The target is a DUF7693 domain-containing protein from Pseudomonas.

Target sequence: MKTLTTREVYQQLRDAAMGTRPLRRVGQTSQNGLQNVDIDGWLLTLEVIENSPNRCLHCLCPDGREGSFESWLRTDPVSLLSGWEDAQIERLLGEAAESDTELQGAGRL

Starting binder sequence: SLEFRREKQYYIEYAKHAIDYVKDLFDEKKARKKVQQLKKLLQQVENAENAEGLEKIYQQIQKQLLAIHKEAKANQ

Here is the predicted structure of the unmutated complex.
Amino acid sequence: MKTLTTREVYQQLRDAAMGTRPLRRVGQTSQNGLQNVDIDGWLLTLEVIENSPNRCLHCLCPDGREGSFESWLRTDPVSLLSGWEDAQIERLLGEAAESDTELQGAGRL
Amino acid sequence: SLEFRREKQYYIEYAKHAIDYVKDLFDEKKARKKVQQLKKLLQQVENAENAEGLEKIYQQIQKQLLAIHKEAKANQ
């Protein structure tokens, strides 16, 4: 059984930060600070602190492969984000939280 | 103004990250022309004198990145 690698999931986050893949919230942030997001069909569960991503706990890709924080022992996908990339993800999450519309696209400034 | 300078700096950073992004998507030979095109856009951002000019250049960068990403996916 092949699991998603940290790098594969990081690349989805990087694409969203660059605006080449759309990112949207799926549902609301839980009491535990968990936010599901959809990046062009890739479903991620992010741990967030005030819209800033802290860890990626799980990802399911469109082909059915999965990855989890446990399978990524020492490095989770969020830990690979540069400061600039992290700031873009935070912006995208904040924009979705302020507006519940489908008009927001990835990378809009 | 201060607002314009902050906005301009943001787009400068975006263009620089776009160049690094392209370098990571393709080998050096295939990336070279794409990087040259983005470097020209970065120079235009650096020389922009108003918000309208910045917005037009930003849209060009986005358009190129979307096309470049689509090409990278087609090669996988």

All structures and binding outcomes here come from prediction rather than measurement.

Problem: How does the starting binder, the first incumbent, respond to L25V in helix 1 with L65H and L66I in helix 3?

Solution: It is far less likely to bind, by the model. Originally, binder L66 rests against target T20, L65 grazes target M18 and T20, and L25 has no lasting contact. The new design cannot be placed reliably, so its contacts are unknown. Beta-branched valine and isoleucine suit helices less well than leucine and may contribute, but no change is isolated.

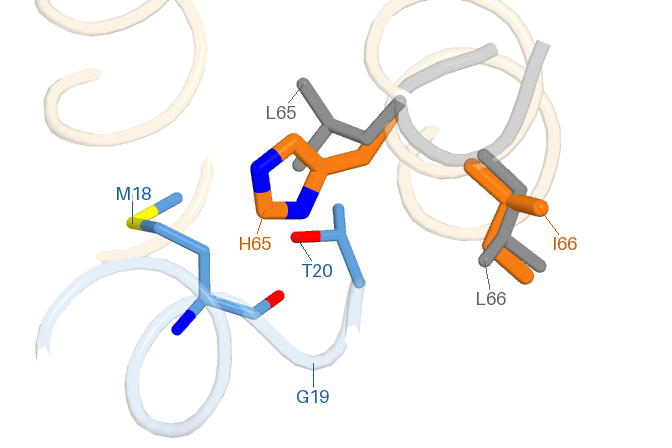
L65H and L66I are overlaid on the earlier pose near target M18, G19 and T20, with old side chains gray, new ones orange and target residues blue. In every panel, a dashed line is a polar contact in that particular model; the text goes by what most predictions agree on, which may be fewer bonds.

Problem: What does Y10L, in helix 1, do?

Solution: Predicted affinity is about the same, and the incumbent stays. Binder Y10 lies against target Q88 and hydrogen-bonds to it, whereas leucine finds no consistent partner. Meanwhile, binder Q62 gains a hydrogen bond to the backbone of target G19. Either the tyrosine contributes little or the new bond offsets its loss.

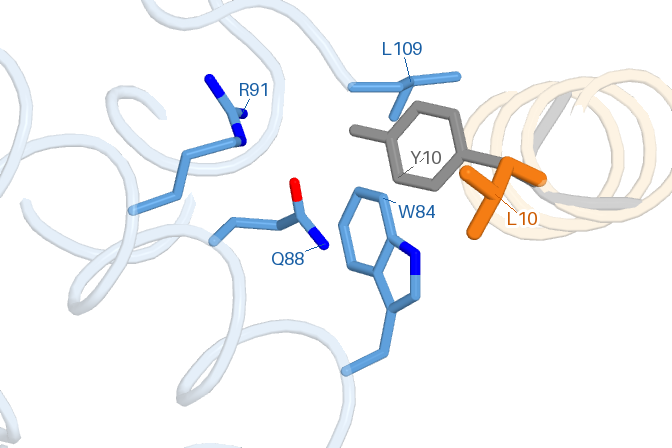
Y10L is shown with target W84, Q88, R91 and L109.

Problem: What about its neighbor in helix 1, with Y11T?

Solution: This design is predicted to bind more tightly and becomes the incumbent. Neither tyrosine nor the smaller threonine keeps in contact with the target, so the contacts at this position do not explain the gain.

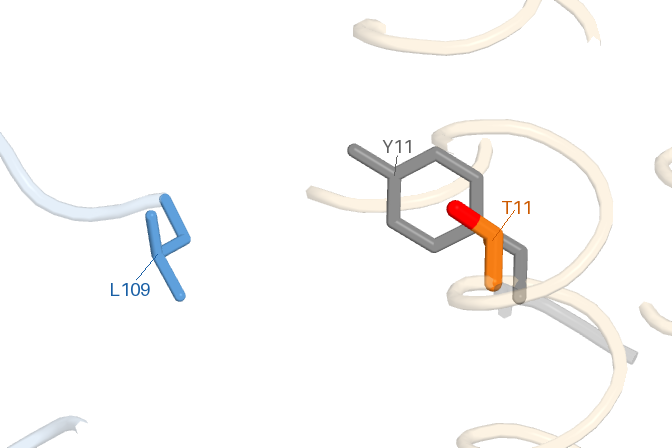
Y11T is shown with target L109.

Problem: With T11 carried forward, what follows from Y10F and Y14I in helix 1 plus L66A in helix 3?

Solution: Predicted affinity is much lower, and the design is dropped. In the incumbent, Y10 hydrogen-bonds to target Q88 and R91, while Y14 lies against target M18 and W84 and bonds to the M18 backbone. No dependable complex emerges after the changes. Losing both hydroxyls, the ring at 14 and the leucine that meets target T20 could each matter.

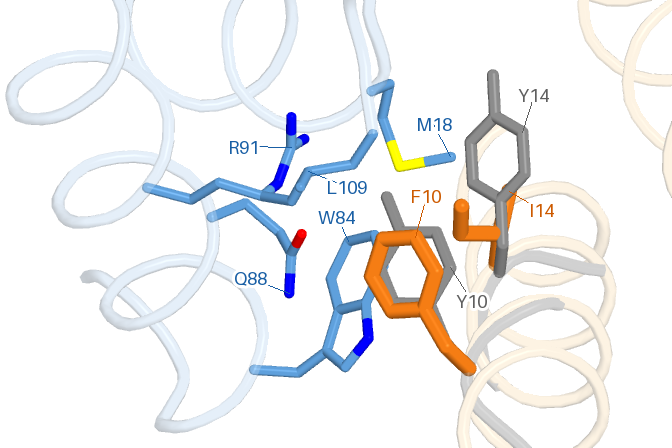
Y10F and Y14I are overlaid on the earlier pose beside target M18, W84, Q88 and R91.

Problem: How does H17K, in helix 1, compare with the incumbent?

Solution: It is predicted to bind far more weakly, so H17 stays. Both histidine and lysine pack against target M18 and W84, so contacts alone do not account for the drop. A flexible, positively charged side chain may be a poor match for these largely nonpolar partners.

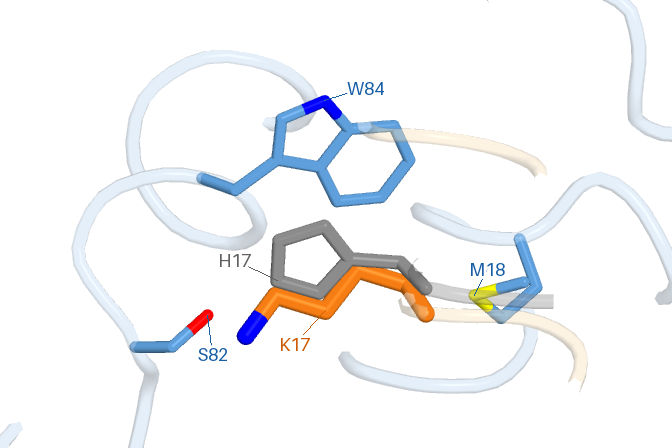
H17K appears beside target M18, S82 and W84.

Problem: What is the effect of E13N, which removes a negative charge from helix 1?

Solution: The design is a poorer predicted binder and is not kept. Binder E13 leans on target W84, which the shorter asparagine only brushes. Reduced contact with the tryptophan is a plausible cause, as is asparagine's weaker tendency to form a helix.

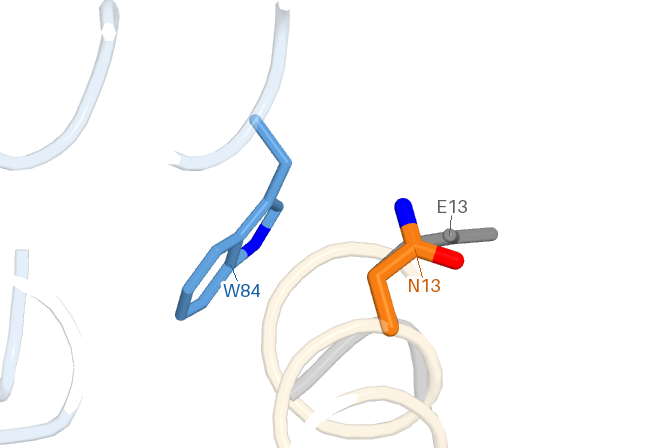
E13N appears beside target W84.

Problem: How does a design with Y10F in helix 1 and Y58F and L65A in helix 3 fare?

Solution: By the model, it is much less likely to bind, and the incumbent stands. Its position on the target is uncertain. Phenylalanine lacks the hydroxyl that binder Y10 offers target Q88 and R91. Binder Y58 and L65 only skim the target beforehand, so any cost there might arise within the binder's own fold.

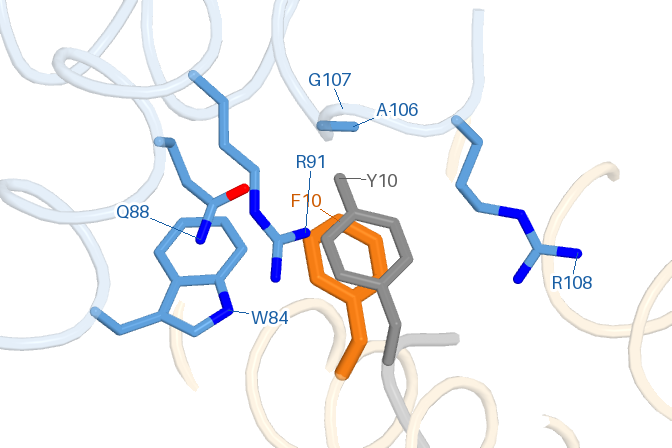
Y10F is drawn with target residues including W84, Q88 and R91.

Problem: Suppose three charged residues turn hydrophobic, through E13F and D20M in helix 1 and K73L in helix 3. What happens?

Solution: Together they are predicted to destabilize the complex greatly, and none is kept. Binder F13 packs against target W84 as E13 does, M20 loses the aspartate's faint contact with target R14, and L73 removes a positive charge near target R21. Binder H17 even gains a hydrogen bond to target S82, and binder D24 a salt bridge to target R7. These contacts leave so large a loss unexplained.

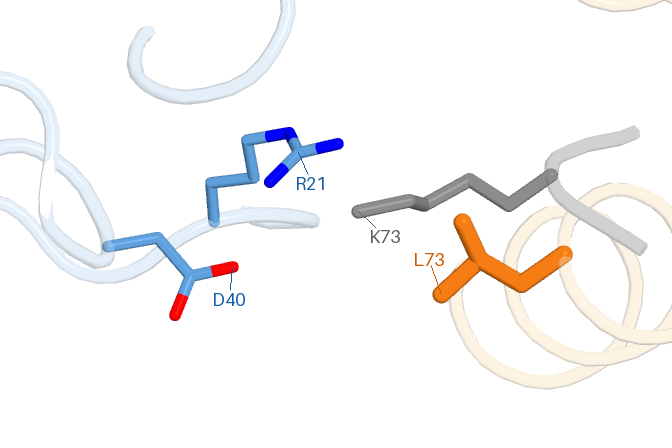
K73L is drawn with target R21 and D40.

Problem: What comes of A18F in helix 1 with L65N and H69L in helix 3?

Solution: The result is a far poorer predicted binder and is set aside. In the incumbent, A18 and L65 lightly touch target M18, and H69 sits against target T20. The model finds no convincing arrangement for the new design. Phenylalanine may crowd a space suited to alanine, while the other two changes may misplace polar and nonpolar groups.

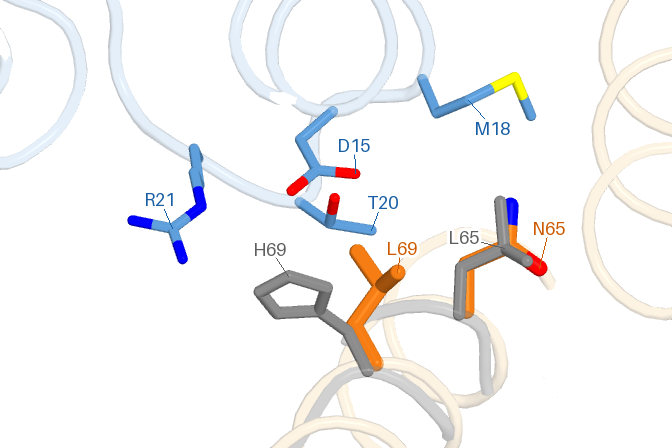
H69L and L65N are superimposed on the earlier pose near target D15, M18, T20 and R21.

Problem: How do H17Y and D24Y in helix 1 combine with L66N in helix 3?

Solution: Predicted affinity is far lower, leaving the incumbent in place. Binder D24 forms a salt bridge with target R14 that neutral tyrosine cannot reproduce. The other changes put a larger ring where H17 meets target M18 and W84, and a polar amide where L66 meets target T20. With no trustworthy structure for this complex, all three remain suspects.

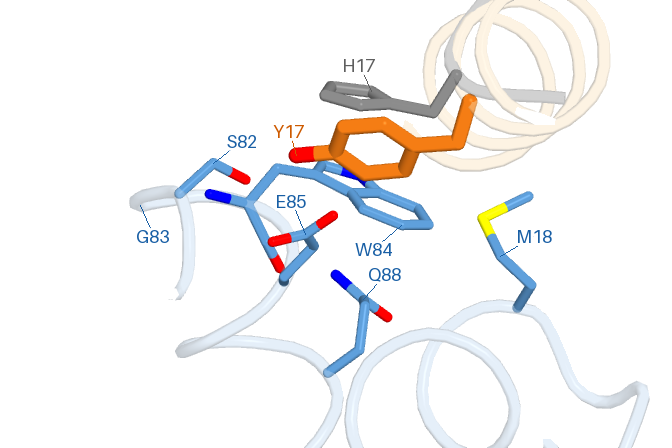
H17Y is superimposed on the earlier pose among target residues including M18, S82 and W84.

Problem: What do Q62L, L66K and K73Q, all in helix 3, do together?

Solution: They are predicted to stabilize the complex, and all three enter the incumbent. Binder L62 settles against target G19, where glutamine has no persistent contact. K66 preserves the packing against target T20, presumably through its hydrocarbon stem. Q73 only grazes target R21 but ends the pairing of like charges, and binder H69 gains packing against target D15. Covering the glycine and easing repulsion may both help, though their shares cannot be separated.

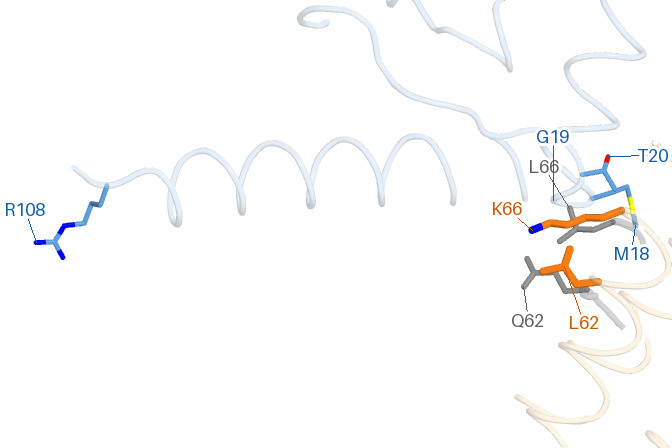
L66K and Q62L are shown with target M18, G19, T20 and R108.

Problem: From this incumbent, where do D24S and L25V in helix 1 and L62K in helix 3 lead?

Solution: The design is predicted to bind much more weakly and is discarded. It has no well-defined placement on the target. Serine cannot replace binder D24's salt bridge to target R14, and lysine adds a charge where L62 covers target G19. L25 only brushes target Q11, though valine could strain the helix. Any of these may contribute.

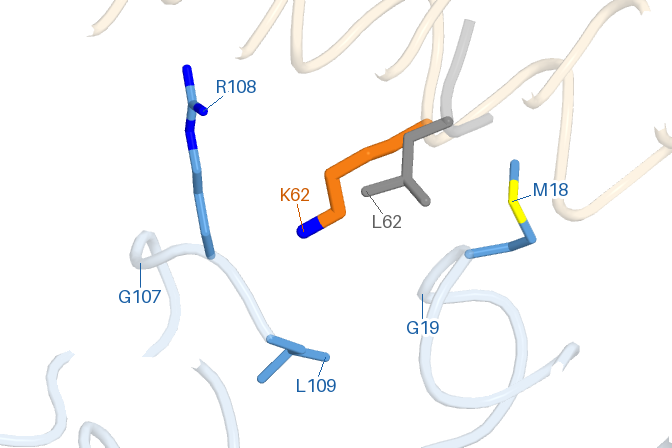
L62K is shown with target M18, G19, G107, R108 and L109.

Problem: What results from E13M in helix 1 with L65H and H69T in helix 3?

Solution: Binding is far less likely, by the model, so the incumbent holds. Its E13 and L65 make only marginal contact, but H69 hydrogen-bonds to target D15 and nestles against D15, T20 and R21. Threonine may be too short to do the same, although the new complex is too uncertain to show this or to clear the other changes.

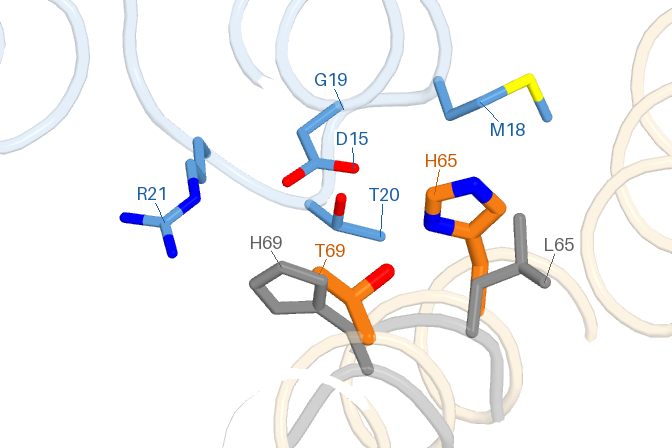
H69T and L65H are laid over the earlier pose near target D15, M18, T20 and R21.

Problem: How does the binder take Y10F, E13P and A18V, all in helix 1?

Solution: It becomes a much poorer predicted binder, and the changes are dropped. The model cannot settle on a bound arrangement. Proline lacks the backbone NH that a helix uses for hydrogen bonding, so it may distort the stretch facing target W84. Binder position 10 also loses the hydroxyl available to target Q88, and position 18 gains bulk near target M18.

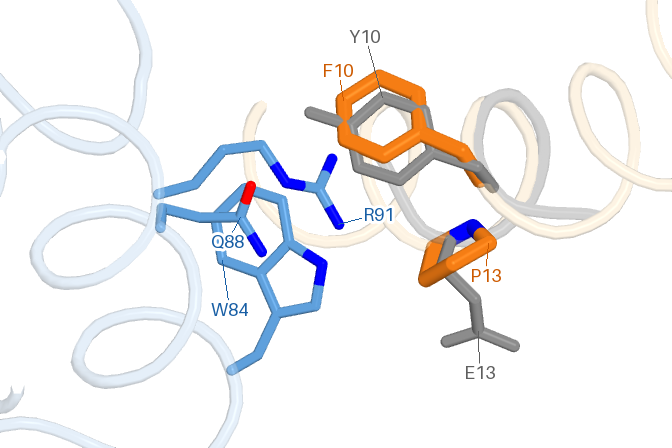
Y10F and E13P are laid over the earlier pose near target W84, Q88 and R91.

Problem: What happens with Y21F in helix 1 plus K66Q and Q73S in helix 3?

Solution: Predicted affinity is sharply lower, and the incumbent remains. Binder F21 still lies against target R14, M18 and T20 but loses the tyrosine's hydrogen bonds to target D15 and T20. Q66 trades packing against target T20 for a bond to the G19 backbone, and S73 has no regular partner. Packing also disappears between binder D24 and target R14, and between binder H69 and target D15. The missing hydroxyl is a likely contributor, but Y21F is not tested alone.

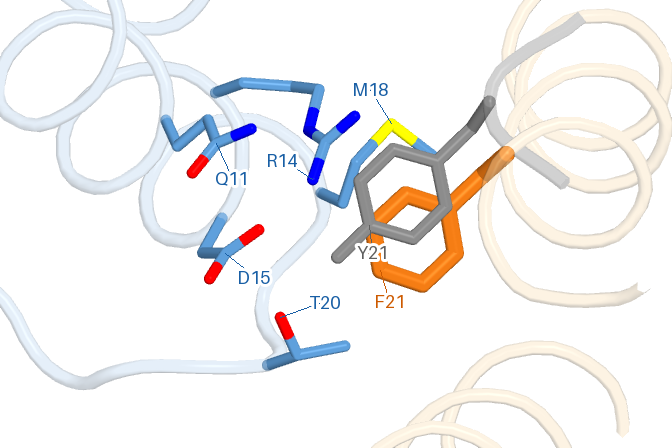
Y21F appears with target Q11, R14, D15, M18 and T20.

Problem: What does H17N, in helix 1, do on its own?

Solution: Predicted affinity is essentially unchanged, and the incumbent keeps H17. Asparagine maintains the contacts with target M18 and W84, though binder H69 no longer packs against target D15. Set beside H17K, this suggests that the site accepts a compact, neutral side chain without needing a ring, and that lysine's charge or length is the difficulty.

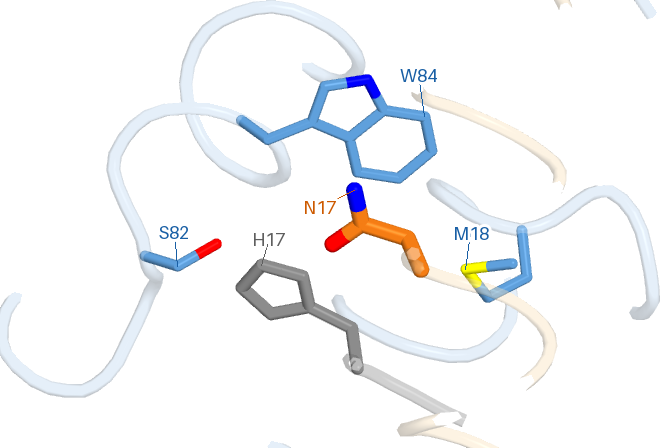
H17N appears with target M18, S82 and W84.

The best design overall carries Y11T, Q62L, L66K and K73Q. It is a far better predicted binder than the start, and its interface is modelled with confidence.

Final binder sequence: SLEFRREKQYTIEYAKHAIDYVKDLFDEKKARKKVQQLKKLLQQVENAENAEGLEKIYQQILKQLKAIHKEAQANQ

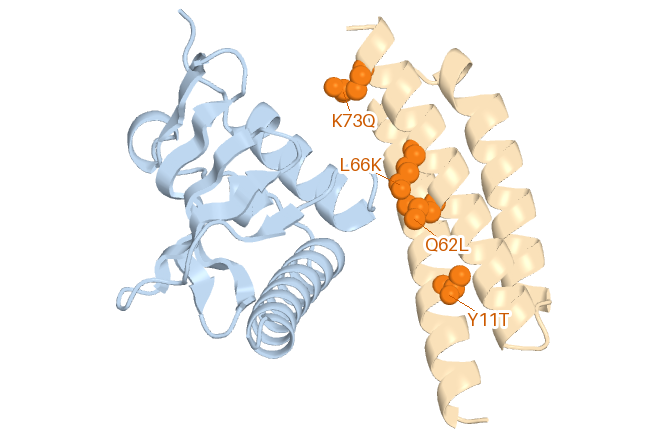
The whole final complex shows the target in pale blue and the binder in pale orange, with side chains that differ from the start as orange spheres.

For this target, the predictions favor a binder that covers target M18 and W84 while pairing with the polar groups nearby. On binder helix 1, that means Y14 for packing and a bond to the target's backbone, and a compact, neutral histidine or asparagine at 17. It also means Y21, with a hydroxyl for target D15 and T20, and an acidic D24 opposite target R14. Single changes favor glutamate over asparagine at binder position 13 and threonine over tyrosine at 11, while position 10 tolerates leucine.

On binder helix 3, the predictions favor nonpolar L62 over target G19, a long side chain at 66 against target T20, H69 bonding to target D15, and a neutral residue at 73 near target R21. These preferences, like those at binder positions 14, 21 and 24, rest on modelled contacts and grouped changes, so each is tentative.

The clearest single thing to avoid is lysine at binder position 17. The predictions also disfavor combinations that remove the binder's Y21 hydroxyl or D24 charge, enlarge A18, put proline in helix 1, or replace L25 or L65, even though those leucines hardly meet the target.